# Mutational analysis of a minibinder against a Bacillaceae polyketide cyclase

The target was a polyketide cyclase from Bacillaceae.

Target sequence: MKMIEYSVIINKPVSEVFAYIENLENRPKWELGVVQAKVVSGKYAEPGSVIQITNQLLGKKMETVAKVIEFEENKYVICQADKPFYHEISNIYEDLNGKTKFIRRATAHIDQEKKVPKLATSLLIKKVEKAFEKTVQNAKRQIEK

Starting binder sequence: SNELTMESFIEIGDPDARRFIRRLRRKAEEEGDEEALAILDEPGFLRDLLKLAFKLYEISGLPPSEFFAPEPGEPDD

Here is the predicted structure of the unmutated complex.
């Protein structure tokens, strides 16, 4: 199991940052590759809710279903998906006296490709960390406009 | 169909992954790293690399062109 994360300081109050990021309609504006996100069961603000995320690559679409497993307003939202493999995505918010530290974290089982050496795996994981940086910086830019 | 699957991702990413492997192989040859060369030449290495990239695409949104891009200053640009 691997954990990948990146954080950014956003010069806005935590309530404003949380409201923007956790409004699923905004997800395509800041998250790489995402073209749609919506609630398909329950209310997003409650554990047990189910969301559907649509990614697009070269005109091809992939739909992921994730379950909200933790939701604490202005603090964190944790979602879990099992297909095609187990992973969790956490959005974590720390109030810094009128500013916000936003942390985006992924936990996944990525060690199953045993023919890939650790060096190549580490290089690809660094690319994912860079993607997390890009994603949270996009969110910062959108929110601070 | 217009569905992005493991197999369609592998087809999309195959050229980028092959370039990445060639860069790794070149470095291993320059360093005389015979163990790395043996790993890079294993049947199934290319496919397993692309499966890993697909799993990481689920988390990051990075296409194969970015996963396998050369670092700034590396050959192939």
């Amino acid at each position: 199991m691997k954990m990948i994360e990146y954080s950014v300081i956003i010069n806005k109050p935590v309530s404003e940052v949380f409201a923007y990021i956790e409004n699923l309609e905004n997800r395509p504006k800041w998250e790489l590759g995402v073209v749609q996100a919506k609630v398909v069961s329950g209310k997003y603000a409650e554990p047990g809710s189910v969301i559907q995320i649509t990614n697009q690559l070269l005109g091809k679409k992939m739909e992921t279903v994730a379950k909200v497993i933790e939701f604490e307003e202005n603090k964190y939202v944790i979602c879990q998906a099992d297909k095609p493999f187990y992973h969790e995505i956490s959005n974590i918010y720390e109030d810094l006296n009128g500013k916000t530290k936003f942390i985006r974290r992924a936990t996944a089982h990525i060690d199953q490709e045993k023919k890939v050496p650790k060096l190549a795996t580490s290089l690809l994981i660094k690319k994912v960390e860079k993607a997390f940086e890009k994603t949270v910086q996009n969110a910062k830019r959108q929110i601070e406009k | 169909s217009n569905e992005l699957t493991m197999e369609s991702f592998i087809e999309i990413g195959d050229p980028d992954a092959r370039r990445f492997i060639r860069r790794l192989r070149r470095k291993a040859e320059e360093e005389g790293d015979e163990e790395a060369l043996a790993i890079l030449d294993e049947p199934g290495f290319l496919r397993d690399l692309l499966k890993l990239a697909f799993k990481l695409y689920e988390i990051s949104g990075l296409p194969p062109s970015e996963f396998f891009a050369p670092e700034p200053g590396e050959p192939d640009d």

All structures and outcomes described here were computed, and none was tested experimentally.

1. When Pro43 to Trp and Leu62 to Ile were applied to the starting binder, the initial template, predicted binding stayed flat. Both positions lay in loops. Residue 43 kept its hydrogen bond to target Lys115, made through the binder's backbone. Ile62 lay against target Lys127 and Ala131, as leucine had, and also reached Val128. Neither mutation was kept.

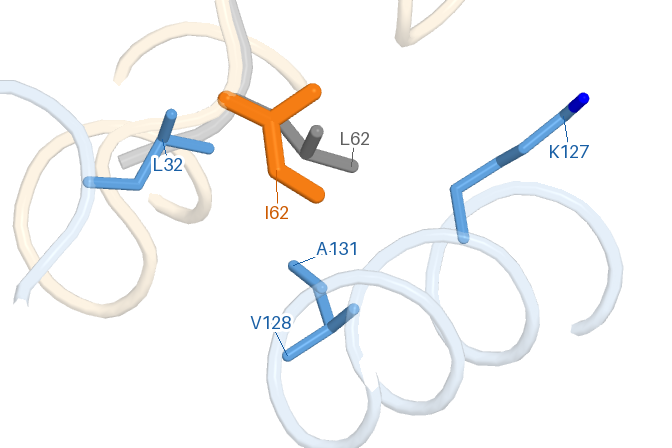
Leu62 to Ile, with the old side chain in gray, the new one in orange, and target Leu32, Lys127, Val128 and Ala131 in blue. In every panel, a dashed line is a polar contact in that particular model; some don't hold up in repeat predictions, and the text doesn't count them.

2. Predicted affinity after Glu3 to Tyr and Leu52 to Met was essentially unchanged. Residue 3, in the N-terminal loop, only grazed target Lys60 and Lys61 in either form. In helix 3, Leu52 had rested on target Thr121 and Leu124, whereas the more flexible methionine kept Leu124 and exchanged Thr121 for Gln112 and Glu113, apparently an even trade. The template was retained.

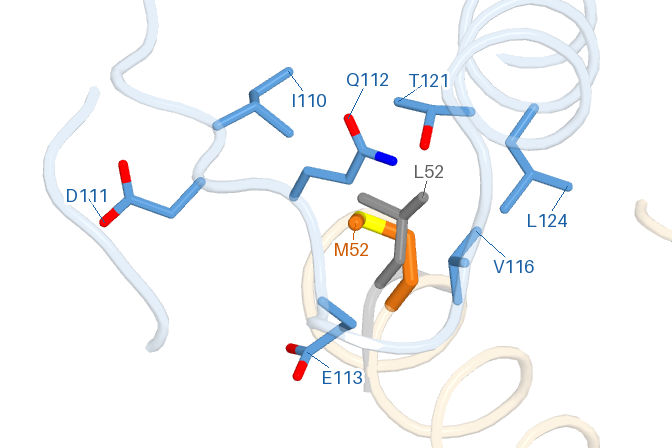
Leu52 to Met, with target residues including Gln112, Glu113, Thr121 and Leu124.

3. With Ile59 to Asp and Glu71 to Leu present, the binder's predicted hold loosened greatly, and the mutant could not be placed reliably on the target. In the template, Ile59 of helix 3 sat against target Phe85 and Phe132, and loop residue Glu71 formed a salt bridge with target Lys127. Burying a carboxylate among aromatic rings was probably costly, and leucine could not form the salt bridge, but the two effects were not separated. Both mutations were discarded.

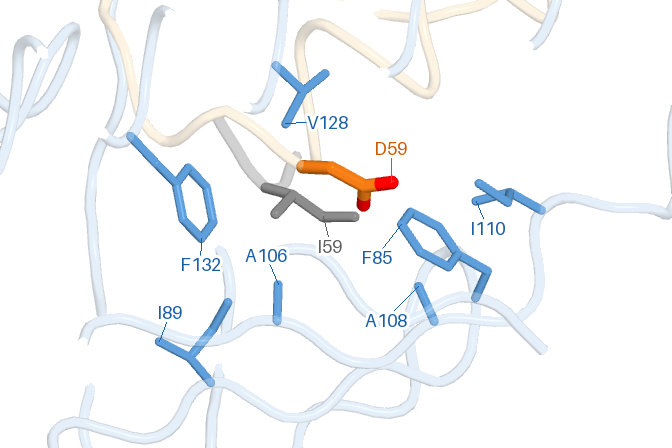
Ile59 to Asp, overlaid on the template's pose, with target residues including Phe85, Ile110 and Phe132.

4. When Asn2 to Glu and Leu4 to Phe were introduced into the N-terminal loop, computed binding went down. Both residues kept their backbone hydrogen bonds with Lys61 in a target strand. Glu2 added a salt bridge to target Lys60, and Phe4 covered the same residues as leucine, including target Leu57 and Met62. However, binder Ser1 and Ser8 lost their contacts with Lys60, suggesting that the larger side chains disturbed the local fit. The mutant was set aside.

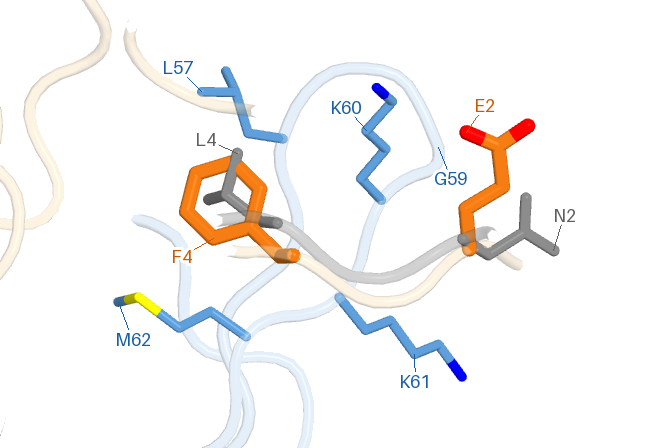
Leu4 to Phe and Asn2 to Glu, with target Leu57, Gly59, Lys60, Lys61 and Met62.

5. Modelled affinity after Glu3 to Leu alone was about the same. Leucine, like glutamate, merely brushed target Lys60 and Lys61, so the negative charge seemed to contribute little despite the nearby lysines. The template remained the starting binder.

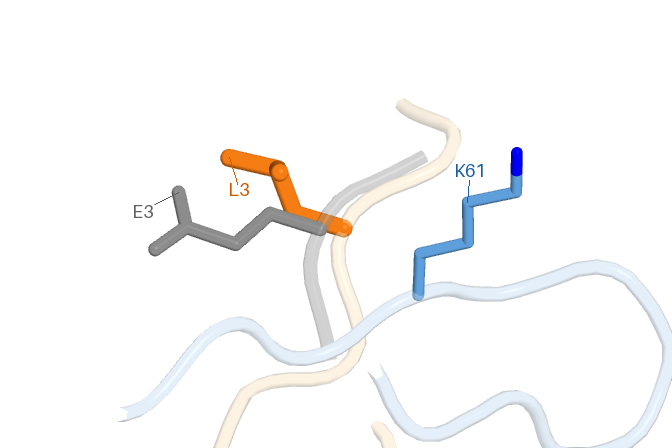
Glu3 to Leu beside target Lys61.

6. With Leu52 to Tyr and Glu58 to Val in helix 3, the predicted hold on the target tightened. Tyr52 preserved the contacts with target Thr121 and Leu124 and extended to Ile110, which binder Lys55 now also met. Val58 gave up a hydrogen bond to target Thr64 but stayed against Met62, Pro84 and Phe85. The ring may have filled its site better, and valine may have suited its nonpolar neighbours better than a charged residue, although neither was tested alone. This mutant became the template.

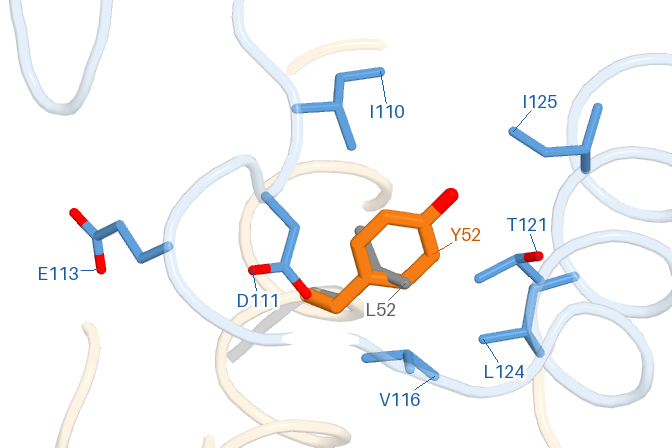
Leu52 to Tyr, with target residues including Ile110, Val116, Thr121 and Leu124.

7. When Glu3 to Ile and Glu71 to Asp were applied to the new template, expected binding stayed level. Residue 3 remained at the margin of target Lys60 and Lys61. Aspartate, though shorter than glutamate, maintained the salt bridge to target Lys127, suggesting that either acid could serve. Neither mutation was carried forward.

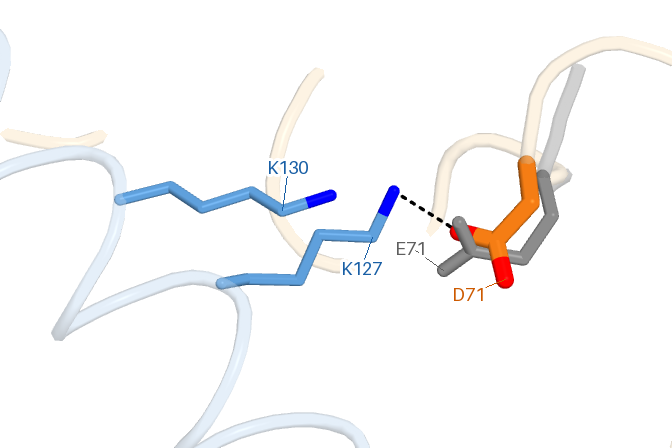
Glu71 to Asp, with target Lys127 and Lys130.

8. Computed affinity after Lys27 to Arg and Asp48 to Ser showed no clear change. Lys27 in helix 1 had made no stable contact, and arginine only skimmed target Leu119 and Leu123. In helix 3, Asp48 had grazed target Lys114, while serine made similarly faint contact with Glu113, Lys115 and Val116 in the same loop. The template was left as it was.

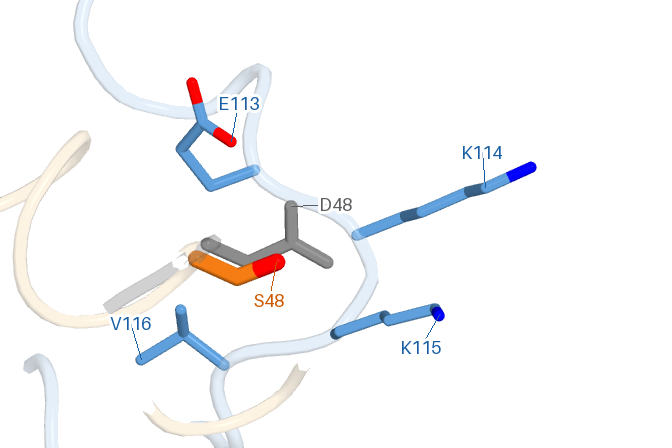
Asp48 to Ser, with target Glu113, Lys114, Lys115 and Val116.

9. With Glu3 to Arg and Pro72 to Asp present, the modelled hold was steady. Reversing the charge at position 3 brought the side chain near target Glu63 but produced no salt bridge. Loop residue 72 had no lasting contact with the target before or after. Neither mutation was adopted.

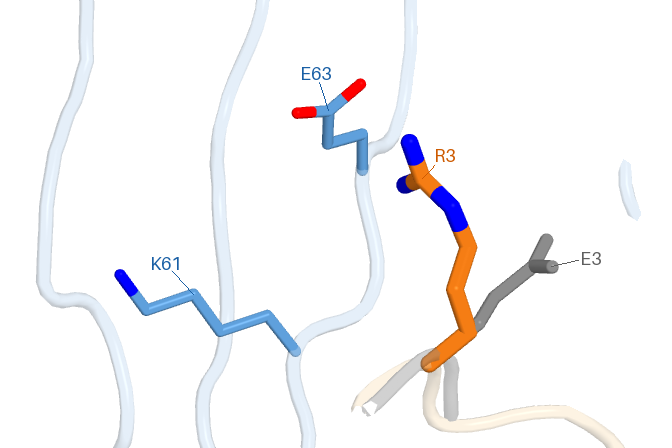
Glu3 to Arg, with target Lys61 and Glu63.

10. When Glu3 to Trp and Leu56 to Val were made, predicted binding stayed flat. Tryptophan settled against target Lys61 and Glu63. In helix 3, the shorter Val56 kept target Val128 but no longer reached Leu124, which also lost contact with binder Phe68. A gain and a loss may have cancelled, or both may have been minor. The template was retained.

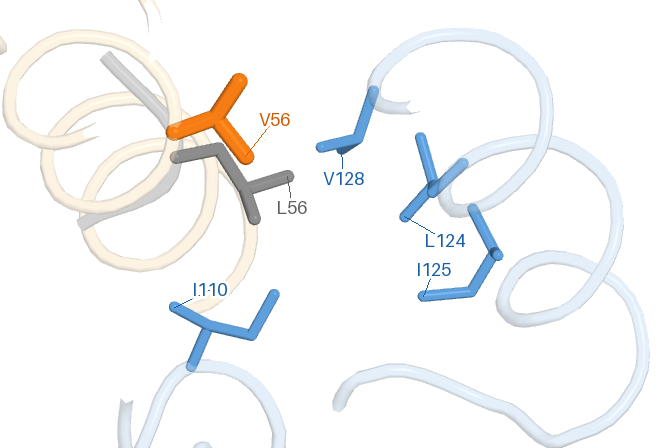
Leu56 to Val, with target Ile110, Leu124, Ile125 and Val128.

11. Expected affinity after Glu29 to Lys and Tyr57 to Phe was effectively unchanged. Position 29 in helix 1 did not engage the target with either charge. Phe57 in helix 3 lay on target Leu57 and Met62 just as tyrosine had, suggesting that the hydroxyl was dispensable on this nonpolar patch. The mutations were not kept.

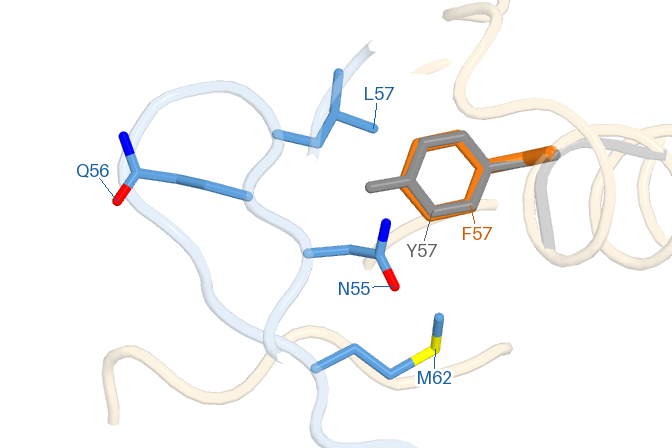
Tyr57 to Phe, with target Asn55, Gln56, Leu57 and Met62.

12. With Asp48 to Thr as the only mutation, the predicted hold tightened. Light contact shifted from target Lys114 to Lys115 and Val116, and binder Ile39 in helix 2 gained contact with Lys115. Removing a negative charge near target Glu113 might have helped, but serine had also removed it in mutant 8 without benefit. The gain thus belonged to this mutation, although its sparse contacts did not fully explain it. Thr48 joined Tyr52 and Val58 in the template.

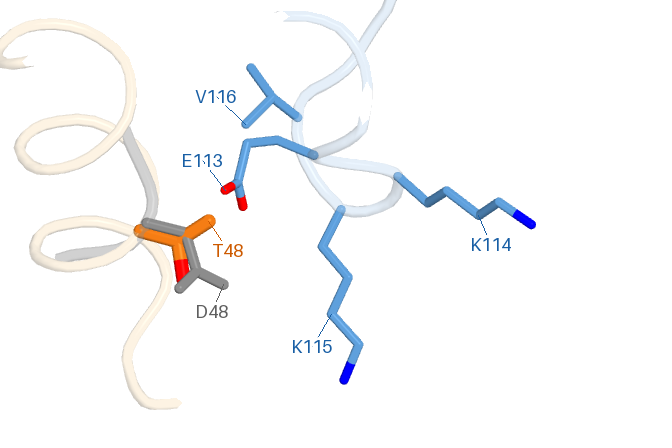
Asp48 to Thr, with target Glu113, Lys114, Lys115 and Val116.

13. When Leu49 to Met and Leu62 to Ile were applied, computed binding fell. Residue 49 in helix 3 stayed in loose contact with target Val116 and Leu124 and now approached Ala120, which binder Phe20 ceased to touch. Binder Lys55 also lost a hydrogen bond to the backbone of target His109, while Ile62 kept target Lys127 and Ala131. Because Ile62 had been tolerated in mutant 1, methionine was the likelier cause, though the backgrounds differed. Both mutations were dropped.

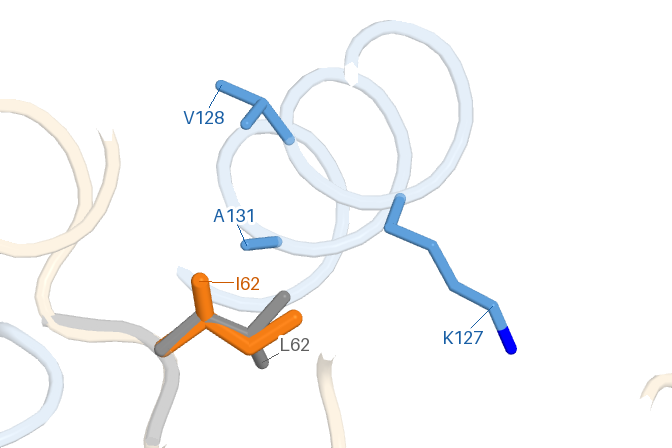
Leu62 to Ile, with target Lys127, Val128 and Ala131.

14. Predicted affinity after Tyr52 to Ile and Leu62 to Phe was reduced. Ile52 met target Pro117 and Ala120 in place of Ile110, Thr121 and Leu124, and the contacts of binder Phe20 and Leu24 with the target helix changed too. Phe62 added target Leu32 to its existing partners. Loss of the tyrosine's packing was a plausible cause, but an effect of the bulkier Phe62 could not be excluded. The template was retained.

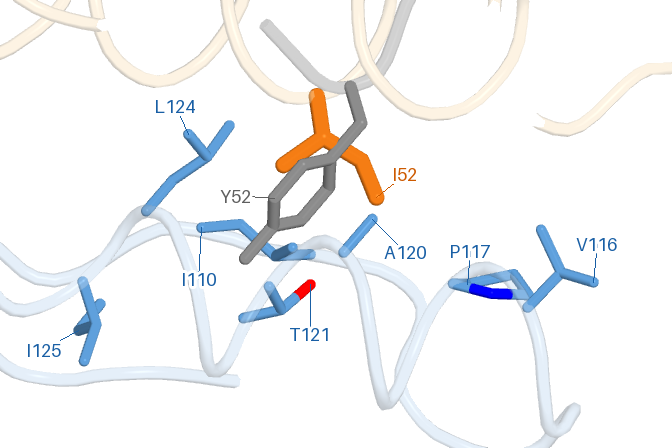
Tyr52 to Ile, with target residues including Ile110, Pro117, Ala120, Thr121 and Leu124.

15. With Phe9 to Ile and Ser60 to Tyr present, the modelled hold loosened sharply. Phe9 in helix 1 had rested on target Leu57, which isoleucine scarcely reached. At the end of helix 3, the small Ser60 had touched the target only lightly, whereas tyrosine pressed against target Ile4, Ala106, Val128 and Phe132. Binder Ser8, Phe20 and Tyr52 all lost contacts, so the added ring may have wedged the binder out of position, with weaker packing at position 9 possibly contributing. The mutant was discarded.

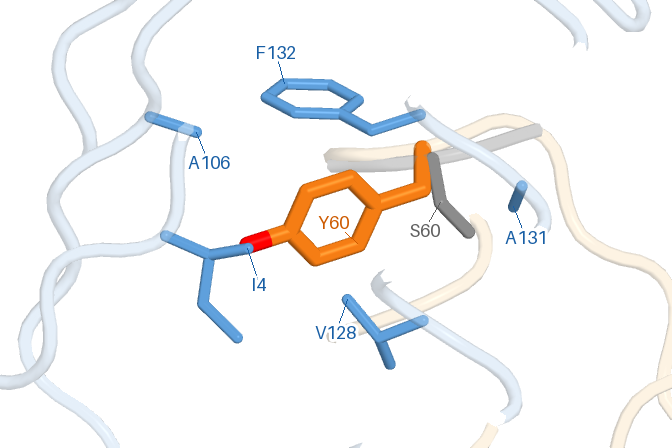
Ser60 to Tyr, with target Ile4, Ala106, Val128, Ala131 and Phe132.

16. When Ile12 to Leu and Tyr52 to Trp were introduced, expected binding went down. Leu12 in helix 1 kept target Leu57 but lost Leu58. Trp52 retained the tyrosine's partners, added target Gln112, Glu113, Val116 and Ile125, and formed a hydrogen bond to the backbone of Ile110, while binder Leu56 came away from target Leu124. Crowding by the larger ring, or the loss at position 12, may have outweighed the new contacts. Neither mutation was kept.

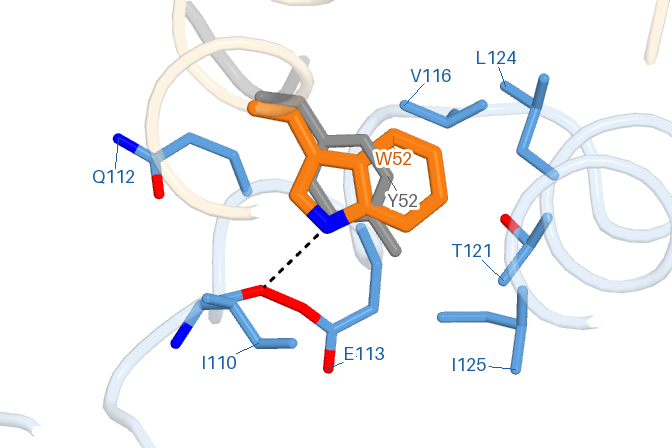
Tyr52 to Trp, with target residues including Ile110, Gln112, Val116, Leu124 and Ile125.

17. Computed affinity after Leu40 to Ile and Phe67 to Leu was improved. Residue 40 in helix 2 only grazed target Pro117 in either form. In helix 4, Leu67 stayed on target Leu124 but released Val128, which binder Leu62 took up. The smaller side chain may have let its neighbours settle against the target helix, but the contacts gave no clear explanation and neither mutation was isolated. Both entered the template.

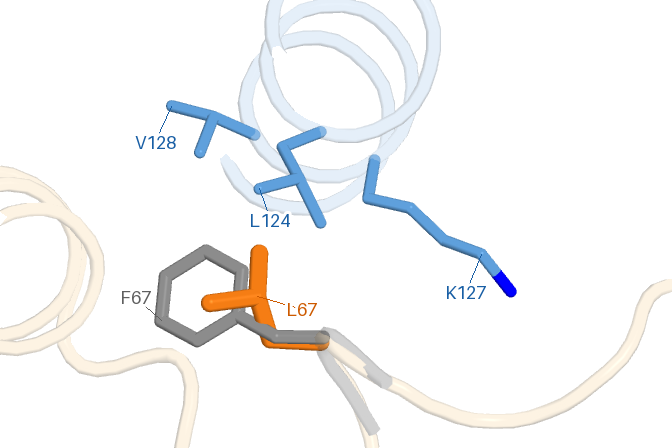
Phe67 to Leu, with target Leu124, Lys127 and Val128.

18. With Thr48 to Ala and Pro75 to Asp present, the predicted hold stayed about the same. Thr48 lay against target Lys115 in this template, whereas alanine only brushed Lys115 and Val116. Binder Ile39 gained contact with Val116, perhaps in compensation, and loop residue 75 made no stable contact in either form. Threonine therefore did not appear essential in this background, but the template was retained.

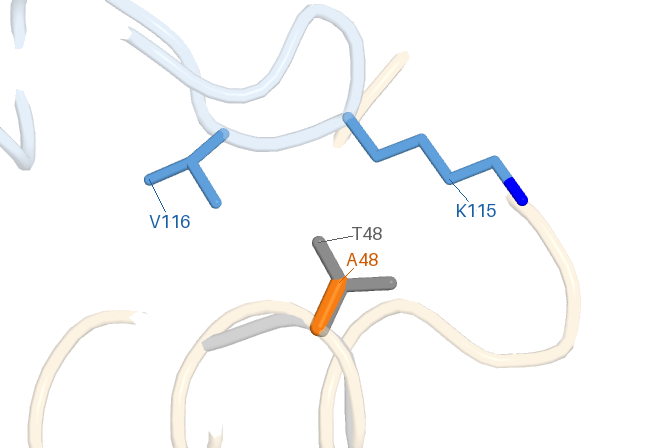
Thr48 to Ala, with target Lys115 and Val116.

The best design overall was mutant 17, which carried Leu40 to Ile, Asp48 to Thr, Leu52 to Tyr, Glu58 to Val and Phe67 to Leu. Its predicted binding was far better than that of the starting binder, and its interface was modelled with confidence.

Final binder sequence: SNELTMESFIEIGDPDARRFIRRLRRKAEEEGDEEALAIIDEPGFLRTLLKYAFKLYVISGLPPSELFAPEPGEPDD

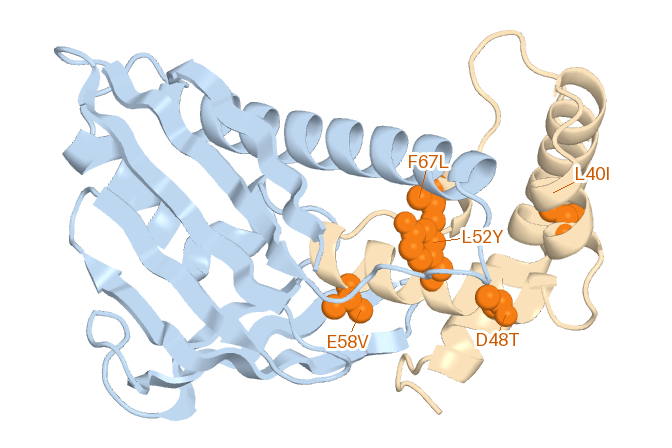
The final complex, with the target in pale blue, the binder in pale orange, and side chains that differ from the start as orange spheres.

Taken together, the predictions favored a largely nonpolar face on helix 3 as the core of the interface. Tyr52 lay among target Ile110, Val116, Thr121 and Leu124, and Leu56 met target Val128. Phe54, an aromatic ring at position 57 and Val58 covered the patch around target Met62, while Ile59 reached target Phe85, His87, Ala106 and Ile110. Lys55 added a hydrogen bond to the backbone of target His109. Position 48 did better with threonine than aspartate, although alanine was tolerated later, and position 60 remained a small serine.

Around this core, the favored design paired the backbone of Asn2 and Leu4 with target Lys61 and placed the hydrophobic Leu4, Phe9 and Ile12 on target Leu57. Binder Ile39 and Phe45 met target Pro117. Binder Phe20, Leu24, Leu62, Leu67 and Phe68 lined the target helix from Leu119 to Ala131, and either acid at position 71 could pair with target Lys127. The substitutions tried at binder positions 3, 29, 43, 72 and 75 made little apparent difference.

The predictions most strongly disfavored a charge at position 59 combined with loss of the acid at 71, and a bulky ring at 60 combined with loss of the ring at 9. Mutants with larger residues at 2 and 4, methionine at 49, or isoleucine or tryptophan at 52 also fared worse. All of these mutations came in pairs, so blame for any one remained an inference. Additional contacts did not by themselves improve predicted binding, and several enlarged side chains gained them while packing was lost elsewhere.